User: How can a nanobody grip a mostly helical surface where small, nonpolar side chains lie among acidic and polar ones? The target is a MarR family transcriptional regulator for hemolysin, from Hyphomicrobiales.

Target: MTIAYDRVFSRRREVAFALHDAARMLRTYSDHRARELNTTRAQWAVLVRLQRCEGAKQSELAELLDIAPITLARLVDKLDAAGLVERRADPTDRRAHRLHLTDKAIPALGALGALAEDVMSRALAGVDDATVEAILVGLATIKANLKSELHPGACHK

Starting nanobody: EVQLVESGGGLVQPGGSLRLSCAASGGTSSIPVMGWFRQAPGKEREFVAAITIEGGSAAYADSVKGRFTISADNSKNTAYLQMNSLKPEDTAVYYCAKLDALKATDWGQGTLVTVSS

Predicted complex (target, then binder):
Amino acid sequence: MTIAYDRVFSRRREVAFALHDAARMLRTYSDHRARELNTTRAQWAVLVRLQRCEGAKQSELAELLDIAPITLARLVDKLDAAGLVERRADPTDRRAHRLHLTDKAIPALGALGALAEDVMSRALAGVDDATVEAILVGLATIKANLKSELHPGACHK
Amino acid sequence: EVQLVESGGGLVQPGGSLRLSCAASGGTSSIPVMGWFRQAPGKEREFVAAITIEGGSAAYADSVKGRFTISADNSKNTAYLQMNSLKPEDTAVYYCAKLDALKATDWGQGTLVTVSS
């Protein structure tokens, strides 16, 4: 039995499991914390993503968030009713809507920013800066490799 | 239903410092996040800083990073904003806020900060 070969192959599979588990646990914890601000992780994710891609088509945002279009529509309906997001007609496609943050979103994003810092401070306790950087580089590389196998969304920048 | 009382504003020369306080009272529940916003004459209200009251974790606007520090006293539901290296561009009415993601923000009445030589 070649221990070195088996260990390398086994470690690569462990990355996939570790990534899935860590992401699931972070989503669960973030959703528990989001209740402190009377929101959900899903609504939180929409606001944060739209802050980086203001004016995105609703369909493009659903792809970026990896959720079904109907799921995003329901989230946007709630955020619109709260006055945080508004739909505007797409000047180049009258059947499409582009999503914009309102001025009322500024306080909401401020609150979520502080909460995000707290969540990550707890999640990264005991992880030094060099390890954080290594994680970021590794994850960016994985995303780039997989993106070349998939087609990108409009707000990939 | 939550009442927010700001204090500590005033006139200061460029390069000076001020410390703002915001005490929250009333309401029925704990306040998980408090923040500071500011509005200069003729401009829109803008975010300055926010803090989780229990955890003490903070977020800042880029324009104030390194100069302003937000802190909290969880036992008093009070947030503080230490403003150092003040610039004329920091002149504004500063508003304390109880922050929420979906519900309307509860605002204080504001305290004026004037930075002028």

Reply: It has to cover the nonpolar surface without stranding polar groups. In the starting model, CDR1 meets target Glu36, Leu37 and Ala111, CDR2 lies along target Gly113 to Asp118, and CDR3 reaches target Leu37 to Thr39, Pro107, Ala111 and Leu112. Numbering is sequential along each chain, not an antibody scheme. Every structure and outcome here comes from prediction, not from experiment.

User: The first step is G55A/L102Y/K103M. Binder Gly55 grazes target Asp118 and Arg122, while binder Leu102 touches target Thr39 and binder Lys103 target Asn38. What happens?

Reply: The calculation strongly disfavors it. No reliable binding arrangement emerges, so there are no new contacts to read and no way to assign blame among the substitutions.

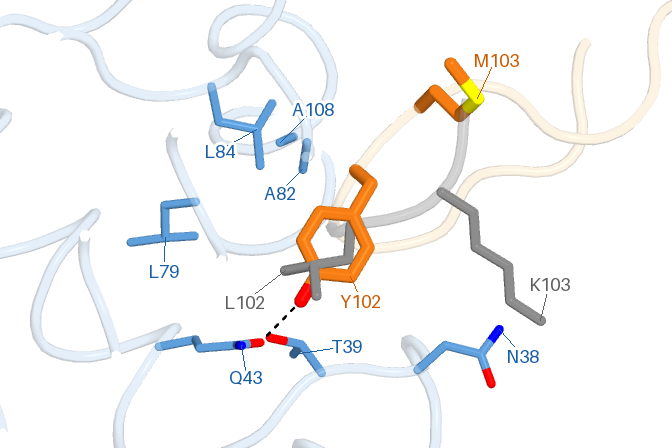
L102Y and K103M near target Asn38, Thr39 and Leu84, with old side chains gray, new ones orange and target residues blue. Here and below, any dashes link polar atoms that lie close in one sampled model; the description keeps to bonds found in a majority of the models.

User: What about L99Y/A101L? Binder Leu99 rests on target Pro107 and Ala111. Binder Ala101 touches target Leu37, Thr39 and Leu112, and shares a backbone hydrogen bond with that Leu37.

Reply: Predicted binding is reduced. Tyr99 keeps the same partners and Leu101 adds target Leu84 and Ala108, but binder Asp100 loses contact with target Leu37, and binder Lys103 with target Asn38. The extra bulk may displace neighboring parts of CDR3.

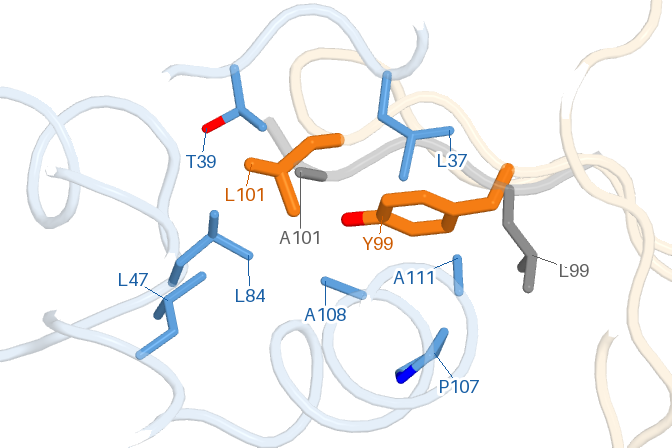
A101L and L99Y with target Leu37, Thr39, Pro107 and Ala111.

User: Next is V33I/D100W/L102Q. Binder Val33 touches target Leu37 and Ala111, binder Asp100 touches target Leu37 and hydrogen-bonds to Asn38, and binder Leu102 meets target Thr39.

Reply: This is heavily disfavored, with no dependable model of the complex. Tryptophan may be too large for the turn around target Asn38, though its effect is not isolated.

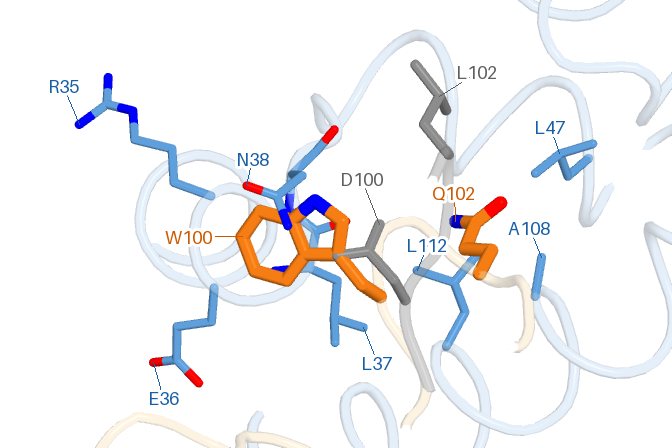
L102Q and D100W, laid onto the earlier design's pose, near target Leu37 and Asn38.

User: And P32V/L102T? Binder Pro32 lies against target Glu36, and binder Leu102 against target Thr39.

Reply: Predicted binding falls, and the nanobody docks differently. Val32 only brushes target Ile106, and Thr102 target Gln51 and Gly113. Shortening the leucine may remove an anchor, but the changed pose obscures each substitution's role.

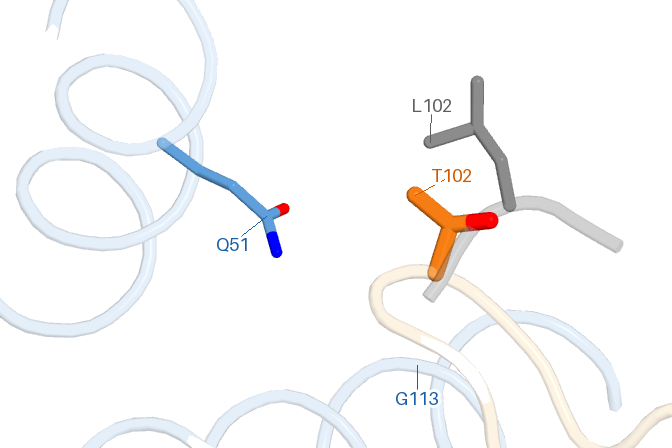
L102T near target Gln51 and Gly113, with the old binder laid onto the new pose.

User: What does P32W/S57W do? Binder Pro32 touches target Glu36, while binder Ser57 touches target Glu117 and hydrogen-bonds to Asp118.

Reply: It is sharply disfavored, and the model cannot place the nanobody with confidence. Either indole ring might crowd the target's helices, and the serine hydroxyl is gone too.

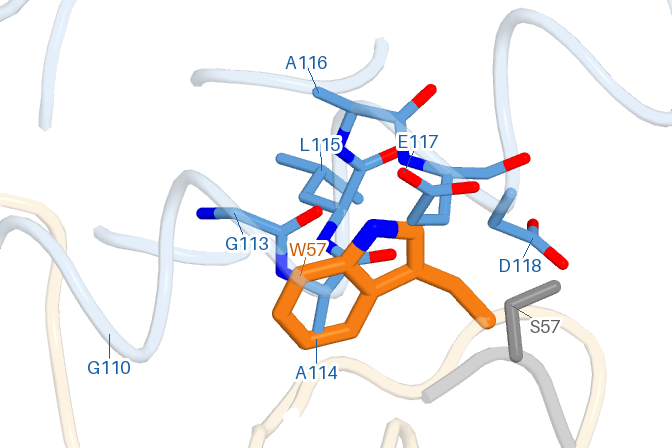
S57W, laid onto the earlier design's pose, beside target Ala114, Glu117 and Asp118.

User: Now L99M/D100S. Binder Leu99 covers target Pro107 and Ala111, and binder Asp100 touches target Leu37 and hydrogen-bonds to Asn38.

Reply: Predicted binding is improved, making this the running best. Met99 adds target Gly110 to the leucine's contacts. Ser100 keeps the bond to target Asn38 and also bonds to the backbone of target Leu37. Elsewhere, binder Thr52 gains a hydrogen bond to target Asp118 and binder Leu102 reaches target Ala82, while binder Trp107 loses contact with target Pro107. Flexible methionine plausibly follows the shallow surface, and serine may bond without the cost of burying a charge, but their contributions cannot be separated.

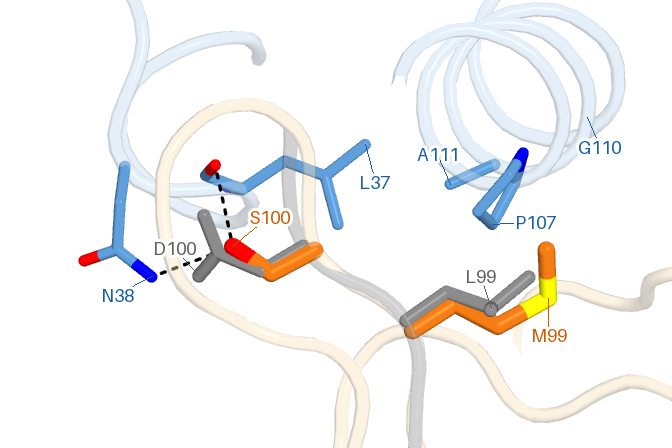
D100S and L99M with target Leu37, Asn38, Pro107, Gly110 and Ala111.

User: On that design, what of G55S/S100T? Binder Gly55 skims target Asp118 and Arg122, and binder Ser100 bonds to target Leu37 and Asn38.

Reply: The calculation disfavors the pair. Ser55 hydrogen-bonds to target Asp118, but binder Thr52 stops doing so. Thr100 loses the serine's bonds, and binder Leu102 shifts to bond with the backbone of target Leu37. Threonine's extra methyl may unsettle CDR3.

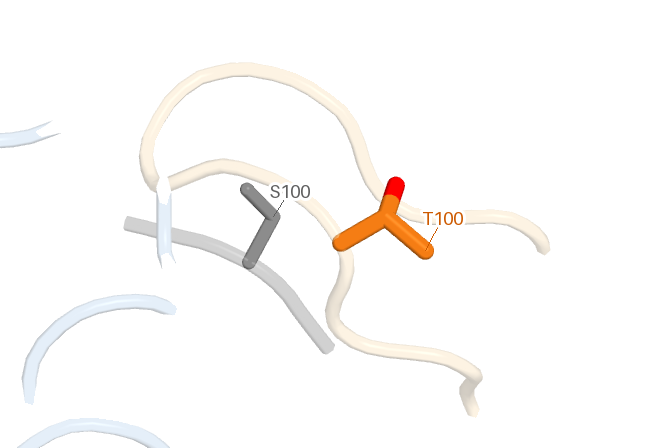
S100T, with the old binder laid onto the new pose and no target residue close enough to draw.

User: Then S100I/L102F. Binder Ser100 bonds to target Leu37 and Asn38, and binder Leu102 nestles among target Thr39, Gln43, Ala82 and Leu84.

Reply: Predicted binding drops steeply, and no trustworthy pose remains. Isoleucine has no hydroxyl to offer, and phenylalanine may fit the leucine's recess poorly; either could be responsible.

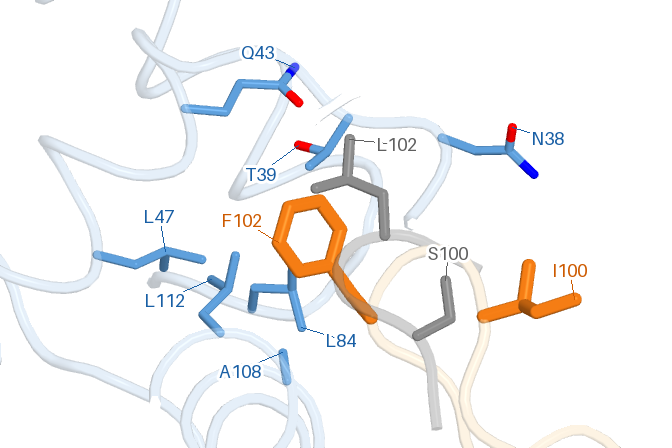
L102F and S100I near target Asn38, Thr39, Gln43 and Leu84.

User: How does V33T/G55K/A101I fare? Binder Val33 touches target Leu37 and Ala111, binder Gly55 is just within reach of target Asp118 and Arg122, and binder Ala101 sits against target Leu37, Thr39 and Leu112.

Reply: It is disfavored. Lys55 touches target Asp118 and bonds to Ser121, Ile101 adds target Ala108, and binder Glu54 forms a salt bridge with target Arg122. However, Thr33 loses target Ala111, binder Met99 loses target Gly110, and binder Ser100 no longer bonds to target Leu37. Gains at the rim apparently fail to offset a disturbed center.

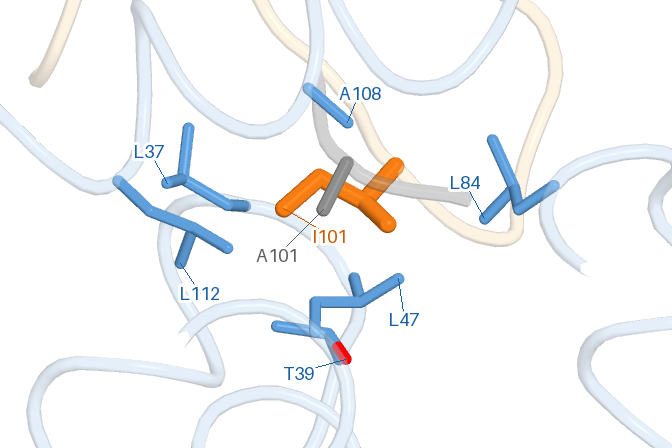
A101I among target Leu37, Thr39, Ala108 and Leu112.

User: And G55H/S57P? Binder Gly55 lightly touches target Asp118 and Arg122, and binder Ser57 touches target Glu117 and bonds to Asp118.

Reply: Predicted binding is greatly reduced, with no credible docking. Proline removes the hydroxyl and constrains the backbone, which could distort CDR2, although the histidine may matter too.

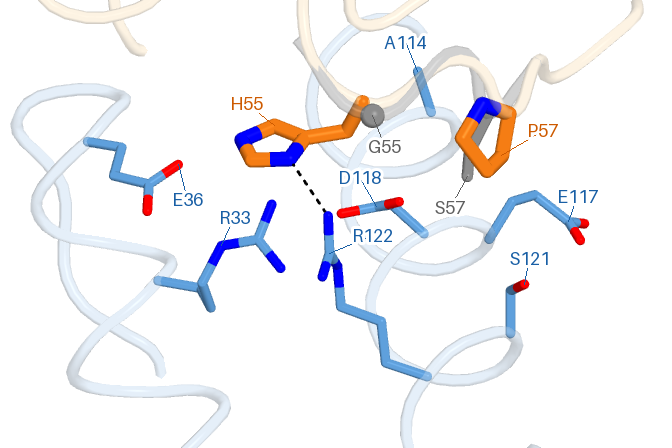
S57P and G55H near target Glu117, Asp118 and Arg122.

User: Next comes P32V/M34L/S100T. Binder Pro32 touches target Glu36, binder Met34 has no lasting target contact, and binder Ser100 bonds to target Leu37 and Asn38.

Reply: Predicted binding is essentially unchanged, so the L99M/D100S design stays the running best. Val32 adds target Leu37, Leu34 stays out of the interface, and Thr100 touches target Leu37 without hydrogen bonding. Added nonpolar contact may balance the lost bonds.

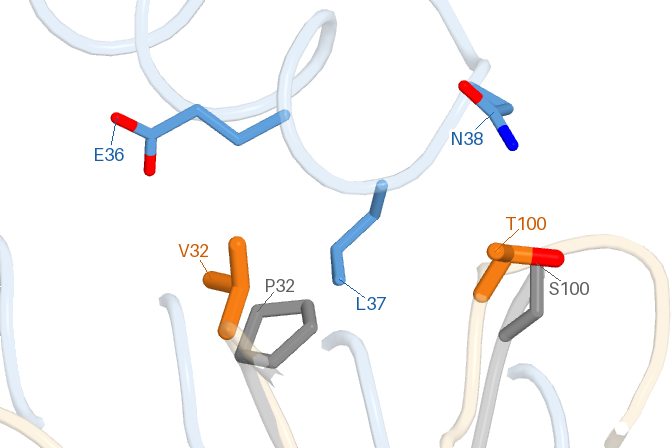
S100T and P32V beside target Glu36, Leu37 and Asn38.

User: What about P32V/T52V/S100T? Binder Pro32 and Ser100 start from those same contacts, and binder Thr52 touches target Ala114 and bonds to Asp118.

Reply: This combination is disfavored. Val32 again reaches target Leu37, and Val52 trades the hydrogen bond for contact with target Leu115. Thr100 lacks the serine's bonds, and binder Leu102 comes away from target Thr39 and Ala82. A loosened CDR3, or the missing hydroxyl at 52, could explain it.

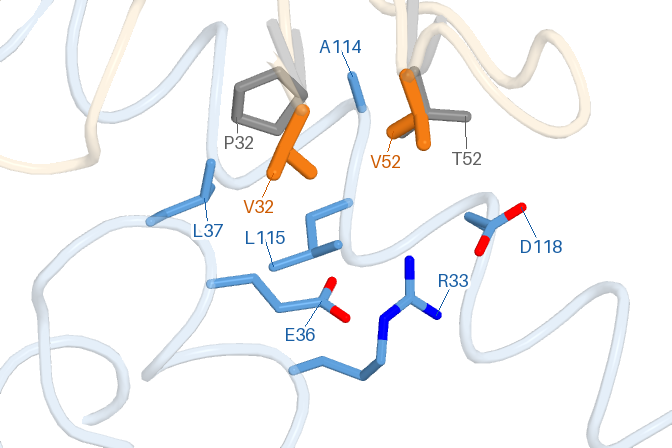
T52V and P32V with target Glu36, Leu37, Ala114, Leu115 and Asp118.

User: And P32V/T52V/G55S? Binder Pro32 meets target Glu36, binder Thr52 touches target Ala114 and bonds to Asp118, and binder Gly55 grazes target Asp118 and Arg122.

Reply: The calculation favors it, and it becomes the running best. Val32 touches target Glu36 and Leu37, Val52 touches target Ala114, Leu115 and Asp118, and Ser55 hydrogen-bonds to that Asp118. The valines probably extend nonpolar coverage while Ser55 takes over the threonine's polar role. The previous step has the same valines, so the difference lies in adding Ser55, keeping Ser100, or both.

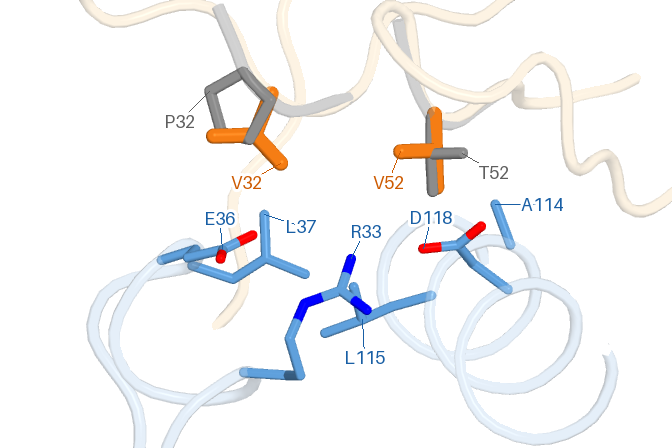
T52V and P32V near target Glu36, Leu37, Leu115 and Asp118.

User: From there, what does M34L/E54R/S100T do? Binder Met34 and Glu54 make no consistent target contact, and binder Ser100 bonds to target Leu37 and Asn38.

Reply: Predicted binding is much reduced. None of the new residues holds a stable contact, and binder Met99, Ala101 and Leu102 lose target Gly110, Leu37 and Ala82, respectively. Thr100 may again loosen CDR3, but it accompanies milder outcomes earlier, so Arg54 may contribute, perhaps by repelling target Arg122.

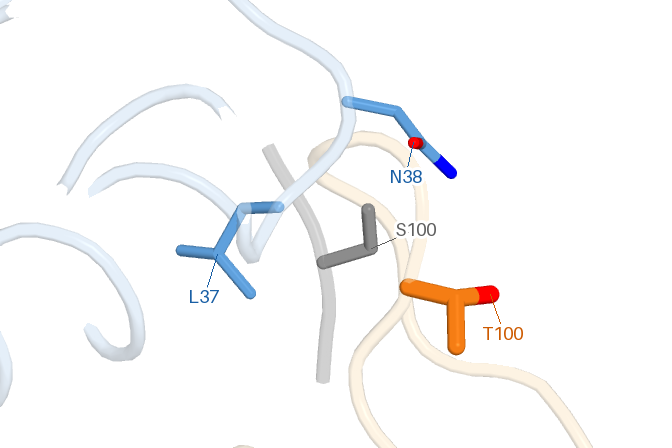
S100T beside target Leu37 and Asn38.

User: Now V32I/A59K/L102F. Binder Val32 touches target Glu36 and Leu37, binder Ala59 target Gly113 and Ala114, and binder Leu102 target Thr39, Ala82 and Leu84.

Reply: The calculation strongly disfavors these. Ile32 loses target Glu36, Lys59 keeps the alanine's partners, Phe102 exchanges target Ala82 for Leu79, and binder Ser100 loses its bond to target Asn38. Such modest shifts do not fully explain so large a drop.

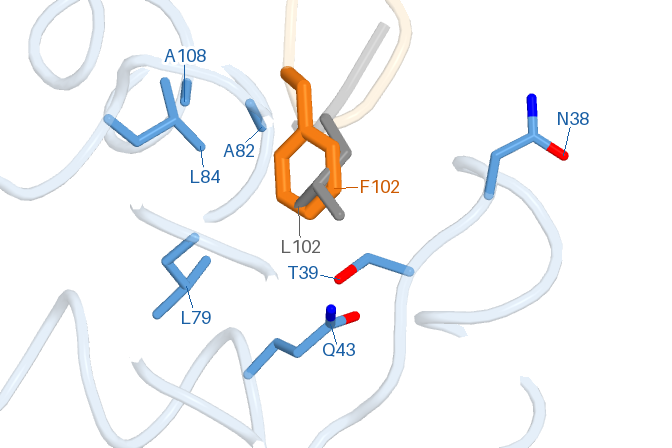
L102F among target Thr39, Leu79, Ala82 and Leu84.

User: What of V32T/S55N/A101L? Binder Val32 touches target Glu36 and Leu37, binder Ser55 bonds to target Asp118, and binder Ala101 fits against target Leu37, Thr39 and Leu112.

Reply: Predicted binding falls sharply, and the model settles on no convincing complex. Crowding at 101 would fit the earlier leucine and isoleucine variants, though each of those also carries other substitutions.

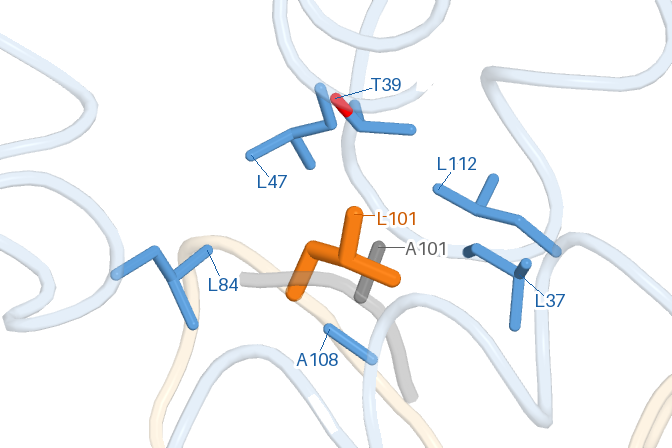
A101L near target Leu37, Thr39 and Leu112.

User: And S57K/K103L/T105R? Binder Ser57 touches target Glu117 and bonds to Asp118, binder Lys103 touches target Asn38, and binder Thr105 brushes target Pro107.

Reply: It is heavily disfavored. Lys57 lies along target Glu117, Asp118 and Ser121 without a salt bridge, Leu103 moves to target Ala82, Leu84 and Lys104, and Arg105 finds no regular partner. Binder Ser100 loses its hydrogen bonds, suggesting that CDR3 has slipped.

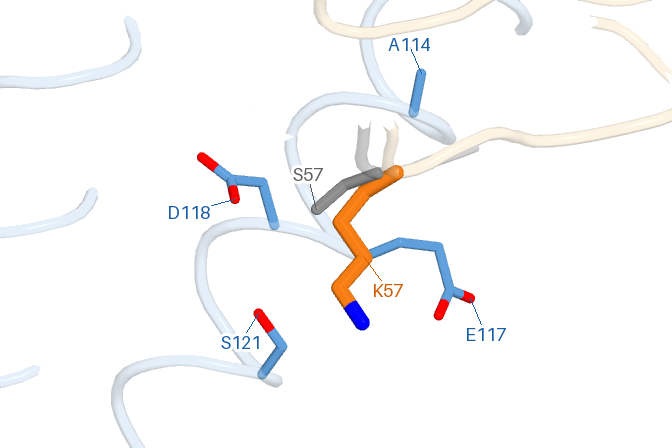
S57K beside target Ala114, Glu117, Asp118 and Ser121.

User: Which design is best overall?

Reply: The one carrying P32V/T52V/G55S/L99M/D100S. Its predicted binding is greatly improved over the start, and its interface is modelled with confidence.

Final nanobody: EVQLVESGGGLVQPGGSLRLSCAASGGTSSIVVMGWFRQAPGKEREFVAAIVIESGSAAYADSVKGRFTISADNSKNTAYLQMNSLKPEDTAVYYCAKMSALKATDWGQGTLVTVSS

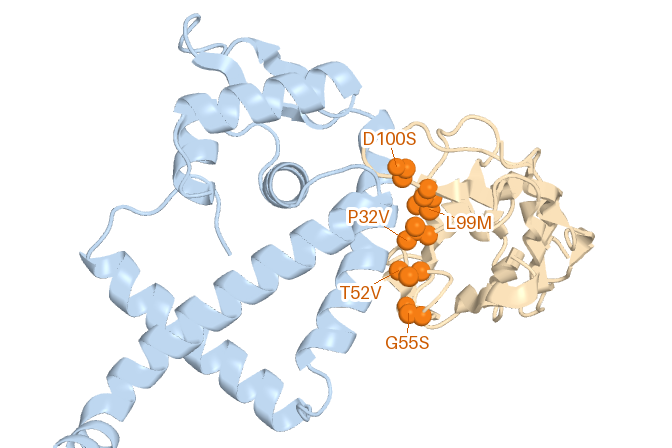
The whole final complex, with the target pale blue, the binder pale orange and side chains that differ from the start as orange spheres.

User: So what does this target want from a binder?

Reply: The predictions favor compact nonpolar side chains supported by small hydrogen-bonding ones. Binder Val32 and Val33 cover target Leu37, binder Val52 meets target Ala114 and Leu115, and binder Ala59 lies over target Gly113. Binder serines at 55 and 57 bond to target Asp118.

In CDR3, they favor flexible Met99 across target Pro107, Gly110 and Ala111, and Ser100 bonding to target Asn38 and the Leu37 backbone. Small Ala101 pairs its backbone with that same target leucine, and Leu102 fills the recess by target Thr39, Ala82 and Leu84.

Designs are disfavored when they enlarge binder position 101, replace Leu102 or Ser57, or add aromatic rings or positive charges to these loops, and no replacement of Ser100 comes with a gain. Because substitutions arrive in groups, these are patterns more than verdicts on single residues. Above all, the predictions argue against extra bulk that gains a contact while disturbing CDR3's hold on target Leu37 and Asn38.